A phenylalanine on a helix of SdhE, the FAD assembly factor from Alphaproteobacteria, lies at the center of the site this nanobody is designed against, with an arginine close by on either side. All structures and binding effects described here are computational estimates that have not been tested by experiment.

Target sequence: MTGSTRSSDGLDDRRKRLLFRCWHRGMREVDLILGRFADAEIGSLTDSELIDLESLIEVPDPDLYAALSGGAPLAPEYRTALFNRIKSFRTSGQGA

Starting nanobody: QLQLVESGGGLVQAGGSMRLSCAASGSIAGVAMGWHRQAPGKQRELVAAIIAGETEYDDSVKGRFTISRDNTKNTVYLQMNSLKVEDTAVYYCARYDLTPEFREYWGQGTQVTVSS

Predicted structure:
Amino acid sequence: MTGSTRSSDGLDDRRKRLLFRCWHRGMREVDLILGRFADAEIGSLTDSELIDLESLIEVPDPDLYAALSGGAPLAPEYRTALFNRIKSFRTSGQGA
Amino acid sequence: QLQLVESGGGLVQAGGSMRLSCAASGSIAGVAMGWHRQAPGKQRELVAAIIAGETEYDDSVKGRFTISRDNTKNTVYLQMNSLKVEDTAVYYCARYDLTPEFREYWGQGTQVTVSS
């Protein structure tokens, strides 16, 4: 769904829910990785990337953290361009 | 800054019910609101939230707890049914700024103690 106008105060409802969920995973390391990425990028993600993010946040935190930190990879359906963006965001900036 | 004051906590027997209230000092219309809790020796954890008109619940409370709001009273509620000893914690009301640079604001907390 492209063309949705963001409100004058920032994010549409879908992006607000995703931002919240990225910061409230439950595992501190994952909260920081996803939350910082969402703070920087949530407003600019395409509809395709939002769909991928909505799927990714359903992955259990230990599996997600392992994949983000160089451990066991995720199942193929989660190996998206968005996931690679998150992984690159973490390693290149360290949240800086 | 919006002030949040929790009330309604206390002692309750396991299997019982309790309703917590969170009074805000100003309008909560359109504001994302939630409840967190912290048991002794544990990290504060999300219990329930209302985000953009939809509710979220921690798995441990689904089917037992219900979050709701009354915008005319600037109040958020947590209805807790079928309480367990494991629900014993300090419960904190929160509001969330869901913009880039995500921020959370907390109340002072209200103690809930569930006795067997």

Residues are numbered sequentially along each chain, not by an antibody scheme. The phenylalanine is target F20, and the starting binder surrounds it with framework L46, CDR2 residues A49 and I51, and CDR3 residues Y96, L98 and F102. Each mutant is made from and compared with the reference, the best design so far, beginning with the starting nanobody.

A49W puts a tryptophan in CDR2, in place of an alanine that rests against target F20. The mutant is predicted to bind worse and is set aside. No reliable pose emerges, but the indole is plausibly too large for the space beside the phenylalanine.

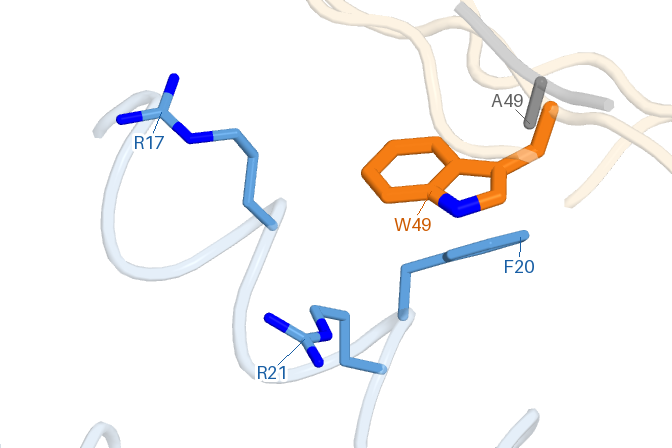
A49W near target R17, F20 and R21, with the old side chain in gray, the new one in orange and target residues in blue. Only one of the repeated predictions is pictured each time, with dashes for its possible hydrogen bonds; the discussion ignores those that don't recur across predictions.

P100G removes a CDR3 proline that touches target L11. This substitution is computed to be favorable, and the mutant becomes the reference. Glycine only grazes target L19 and D39, but contacts appear in CDR2: binder A52 meets target R17 and makes a backbone hydrogen bond to it, while binder E56 reaches target R21. In this version of the loop, added flexibility may let the whole binder settle differently.

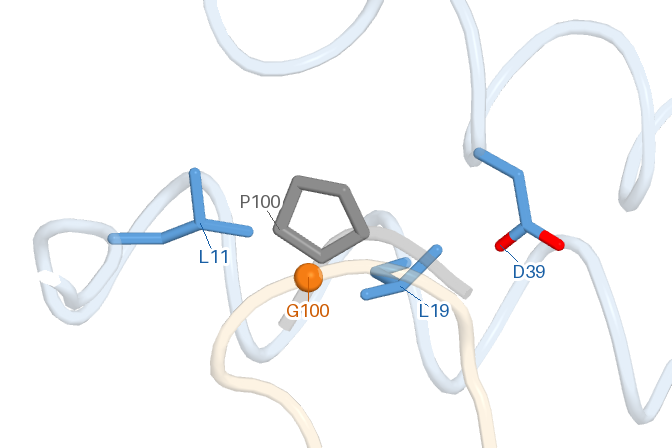
P100G with target L11, L19 and D39.

A52D and E56I change CDR2 together. In the reference, A52 lies against target D13 and R17, with its backbone hydrogen bond to the latter, and E56 touches target R21. Predicted binding is far worse, so neither is kept. The complex cannot be modeled with confidence. An aspartate near target D13 could be repelled, and isoleucine offers R21 no opposite charge, but their effects cannot be separated.

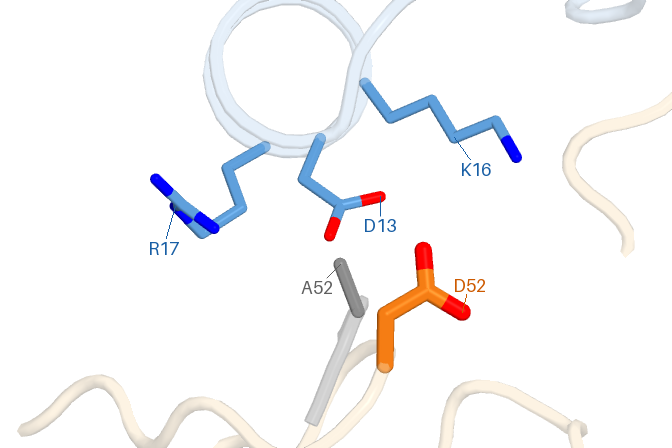
A52D with target D13, K16 and R17.

In CDR3, E101P replaces a glutamate that sits against target D39, close to its negative charge. The mutant is predicted to bind better and takes over as the reference. Proline keeps the contact with D39, although binder A52 loses its packing against target R17. Relief of charge repulsion is the likely benefit, perhaps helped by a stiffer loop.

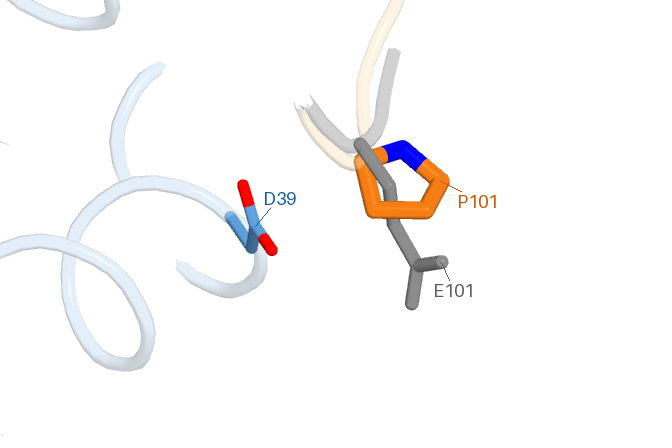
E101P beside target D39.

A32D adds a charge in CDR1, where the alanine has no consistent contact with the target. The computed effect is about neutral, and the reference keeps A32. The aspartate only brushes target K16, probably too loosely for the opposite charges to matter.

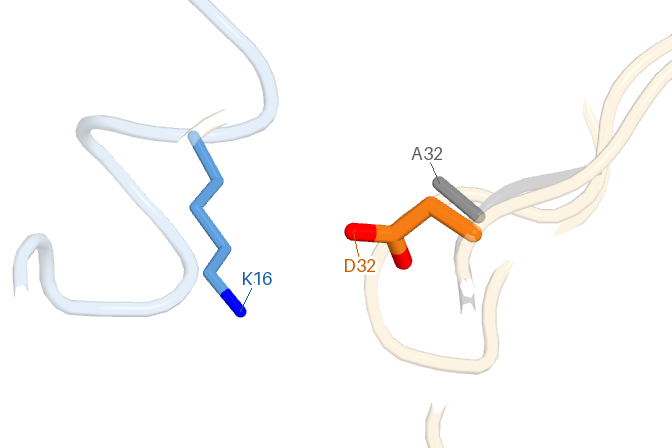
A32D beside target K16.

Y96F takes the hydroxyl off a CDR3 tyrosine that lies against target F20. It is computed to be strongly unfavorable, and Y96 stays. The mutant has no dependable pose, and the contact with F20 does not explain so large an effect, since the ring is retained. The hydroxyl may have a polar or structural role that the contacts do not reveal.

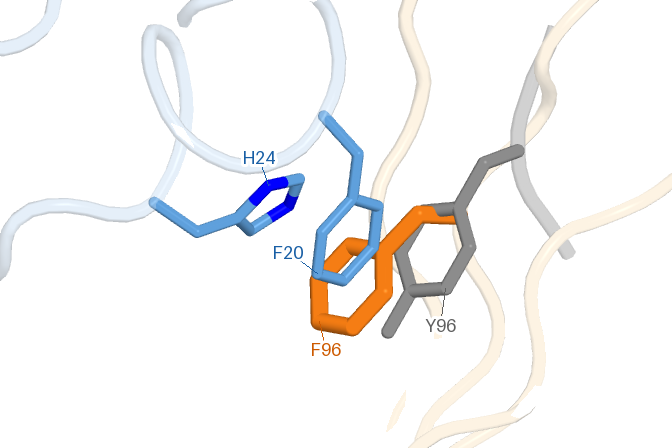
Y96F with target F20 and H24.

T99R places a long, positive side chain in CDR3, where threonine makes only glancing contact with target D9 and L11. This mutant is predicted to bind worse and is dropped. The arginine does lie against D9, but it forms no salt bridge in the model, so the contact may not repay the cost of confining a large, flexible residue.

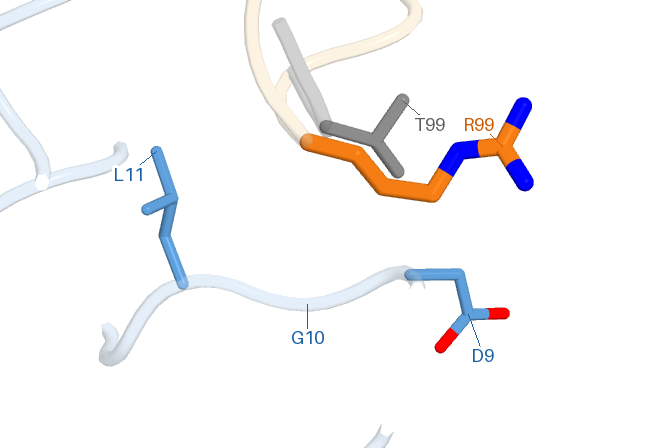
T99R with target D9, G10 and L11.

A49M and A52W enlarge two CDR2 alanines. A49 touches target F20, while A52 touches target D13 and makes a backbone hydrogen bond to R17. Together the substitutions are computed to be very unfavorable, and both alanines remain. The binder's placement becomes uncertain. Crowding is a reasonable guess, though it could arise at either position.

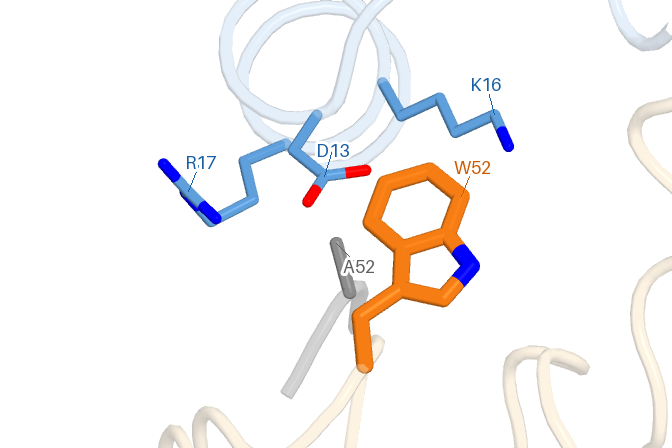
A52W laid onto the reference pose, with target D13, K16 and R17.

I51Y introduces an aromatic ring where a CDR2 isoleucine fits against target R17 and F20. The prediction is for much worse binding, and the reference is unchanged. With no trustworthy pose to inspect, the simplest inference is that tyrosine is too long and rigid for this space.

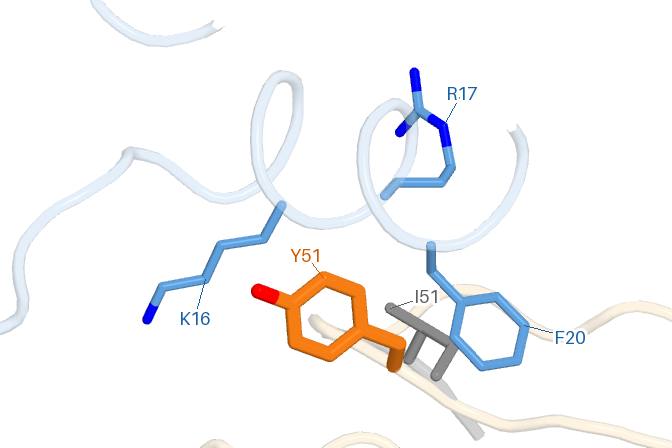
I51Y with target K16, R17 and F20.

I51V shortens that same isoleucine, next to target R17 and F20, while G100P restores proline in place of a glycine that skims target L19. The pair is computed to be favorable, and both substitutions enter the reference. V51 keeps the contacts with R17 and F20, and P100 now lies against target L11, L19 and D39. Proline may fit better here with binder P101 as its neighbor than it does with E101, but neither substitution can be credited alone.

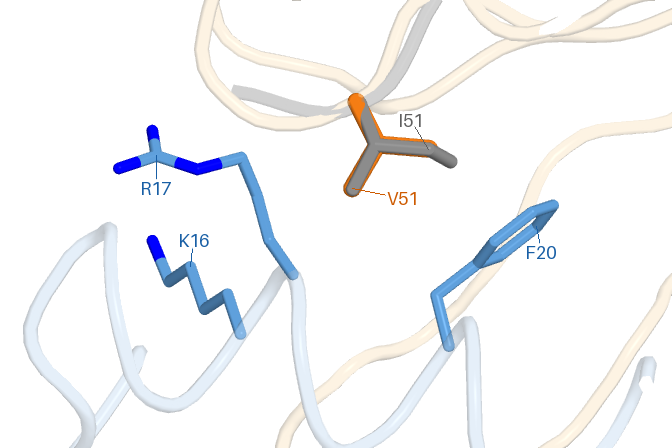
I51V with target K16, R17 and F20.

E56A is combined with P101E. In the current reference, E56 forms a salt bridge with target R21, and P101 rests on target D39. The double mutant is predicted to bind far worse and is not carried forward. Its pose is unresolved, but charge offers an explanation at both positions: one substitution removes an attraction to R21, and the other returns an acid to the neighborhood of D39.

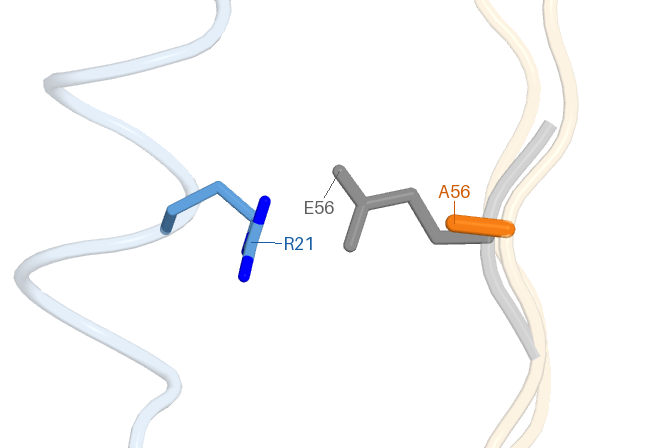
E56A laid onto the reference pose, beside target R21.

T99R is made again, this time in a reference whose threonine hydrogen-bonds to the backbone of target D9. Here it is computed to be highly unfavorable, so T99 is retained. No convincing complex is obtained. Losing the hydrogen bond could explain why the penalty is larger than in the earlier background, where the threonine is only loosely engaged.

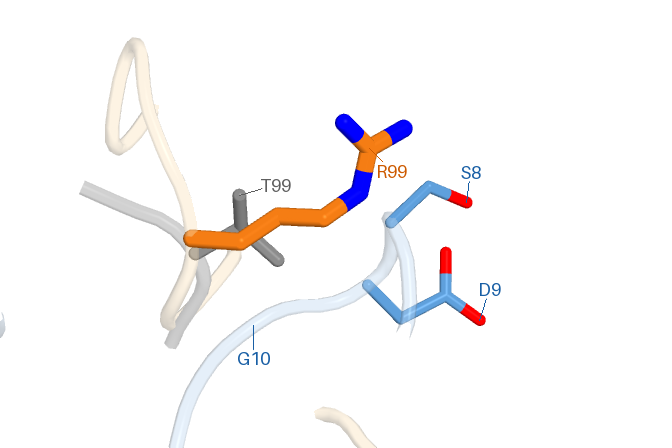
T99R with target S8, D9 and G10.

E56K reverses the charge of the CDR2 glutamate paired with target R21. Predicted binding is much worse, and the glutamate stays. The lysine makes only faint contact with target F20, and the salt bridge is gone. CDR3 loosens too, as binder P100 loses target L11 and L19 and binder P101 loses D39. Repulsion from R21 may shift the binder enough to disturb the other side of the interface.

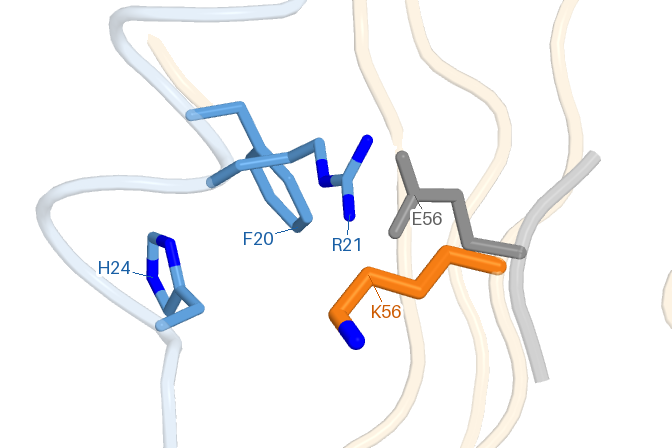
E56K with target F20, R21 and H24.

L98V and F102Y alter two hydrophobic CDR3 residues. L98 touches target K16, L19 and F20, while F102 touches target L19, F20, W23 and H24 and makes a backbone hydrogen bond to D39. The combination is computed to be strongly unfavorable and is discarded. Its contacts cannot be assigned reliably. Valine may fall short of the surface that leucine covers, the added hydroxyl may be hard to bury, or both.

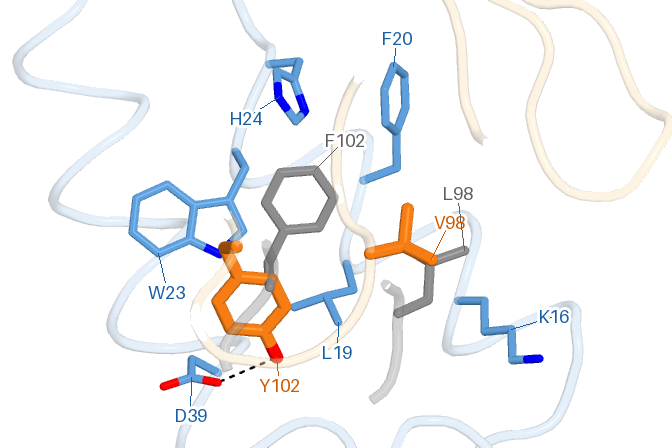
F102Y and L98V with target K16, L19, F20, W23, H24 and D39.

E54R puts arginine in place of the CDR2 glutamate that forms a salt bridge with target R17. The mutant is predicted to bind far worse, leaving the reference as it is. Modeling gives no secure pose. The likely cause is that an attractive pair becomes two neighboring positive charges.

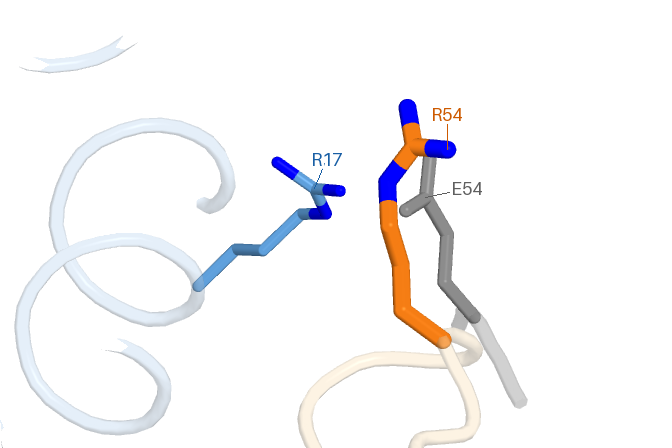
E54R beside target R17.

V51A and L98V shorten side chains in CDR2 and CDR3. V51 contacts target R17 and F20, and L98 contacts target K16, L19 and F20. The computed effect is very unfavorable, and neither is adopted. The pose is uncertain, but both substitutions would thin the nonpolar cover around F20. L98V is common to this mutant and the one with F102Y, which makes it a suspect without isolating its effect.

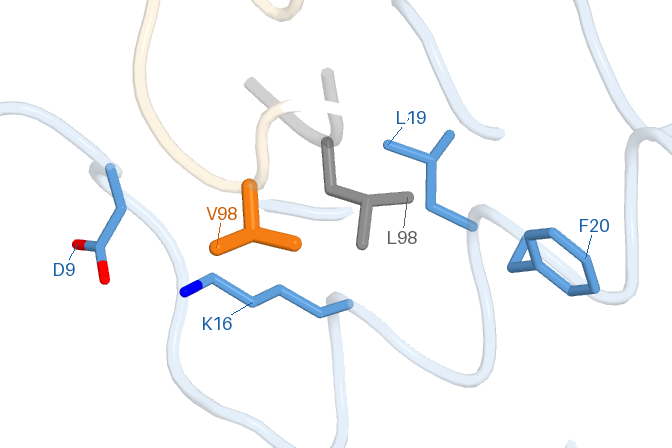
L98V laid onto the reference pose, with target D9, K16, L19 and F20.

Y96L exchanges the CDR3 tyrosine beside target F20 for a branched aliphatic residue. Much worse binding is predicted, and tyrosine is kept. There is no reliable model of the new contacts. Taken with Y96F, the result suggests that hydrophobicity alone is not enough here, and that the full length or the hydroxyl of tyrosine matters.

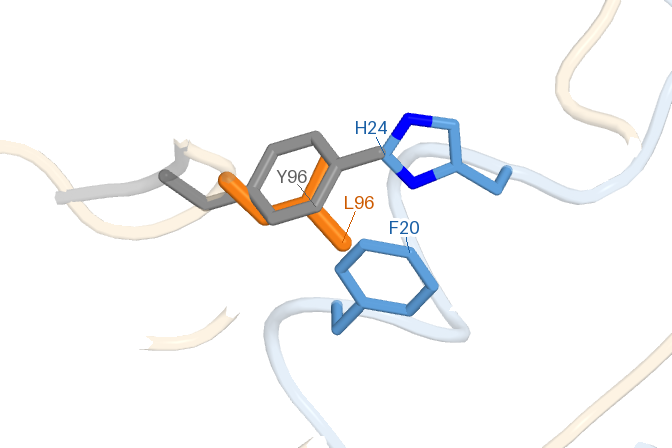
Y96L laid onto the reference pose, with target F20 and H24.

A49L brings a leucine to the CDR2 position where alanine meets target F20. This is computed to be severely unfavorable, so A49 remains. The binder cannot be placed with confidence. Like the mutants carrying tryptophan or methionine here, this one is consistent with a space that holds little more than a methyl group.

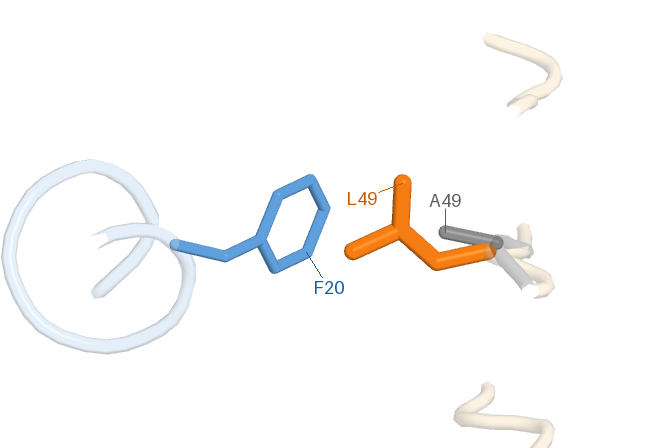
A49L laid onto the reference pose, beside target F20.

E56D keeps the negative charge but shortens the side chain that forms the salt bridge with target R21. The mutant is predicted to bind about as well as the reference, which retains E56. Aspartate only lightly touches target F20 and R21, without the salt bridge. Set against E56K, this suggests that a negative charge near R21 may matter more than the exact pairing geometry.

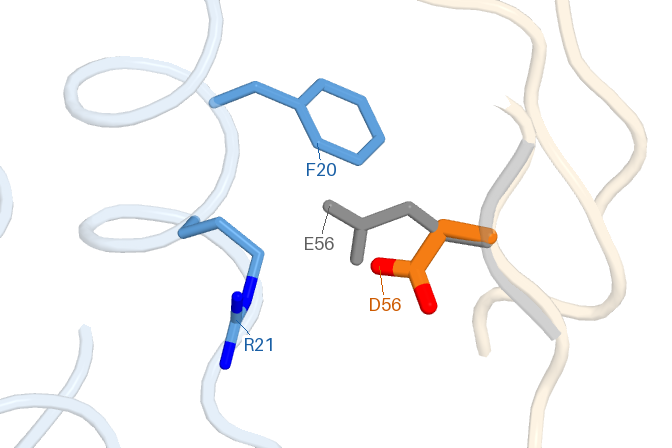
E56D with target F20 and R21.

The best design overall is the reference established by I51V and G100P. Because position 100 has returned to proline, it differs from the start only by I51V and E101P. It is predicted to bind far better than the starting nanobody, with moderate confidence in the modeled interface.

Final nanobody: QLQLVESGGGLVQAGGSMRLSCAASGSIAGVAMGWHRQAPGKQRELVAAIVAGETEYDDSVKGRFTISRDNTKNTVYLQMNSLKVEDTAVYYCARYDLTPPFREYWGQGTQVTVSS

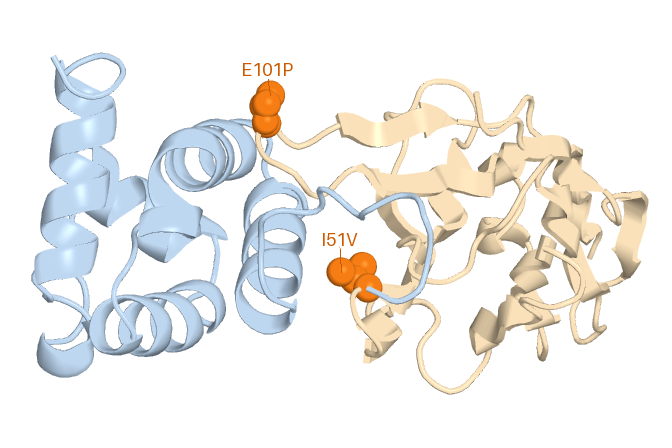
The whole final complex, with the target in pale blue, the binder in pale orange and the side chains that differ from the start as orange spheres.

The predictions favor a binder that fits closely around target F20 and its neighbors L19, W23 and H24. Binder L46, A49, V51, Y96, L98 and F102 form this core. Position 49 does best as alanine, position 51 as a modest branched aliphatic residue, and position 96 as tyrosine rather than phenylalanine or leucine. Leucine at 98 and phenylalanine at 102 appear worth keeping, although they are changed only in double mutants, and the case for L46 rests on its contacts alone.

Around the core, the predictions favor complementary charges, with an acid at binder position 54 facing target R17 and another at 56 facing R21. Near target D39 they prefer a neutral proline at binder position 101, and in the best design the adjacent P100 covers target L11 and L19. Hydrogen bonds complete the modeled interface, linking binder A52 to target R17, T99 to D9, F102 to D39 and E104 to H24. The changes to avoid in the binder are added bulk at 49 or 51, a positive charge at 54 or 56, arginine at 99 and glutamate at 101. On the weaker evidence of paired substitutions, position 52 should also stay small and uncharged, and the side chains covering target F20 should not be trimmed further.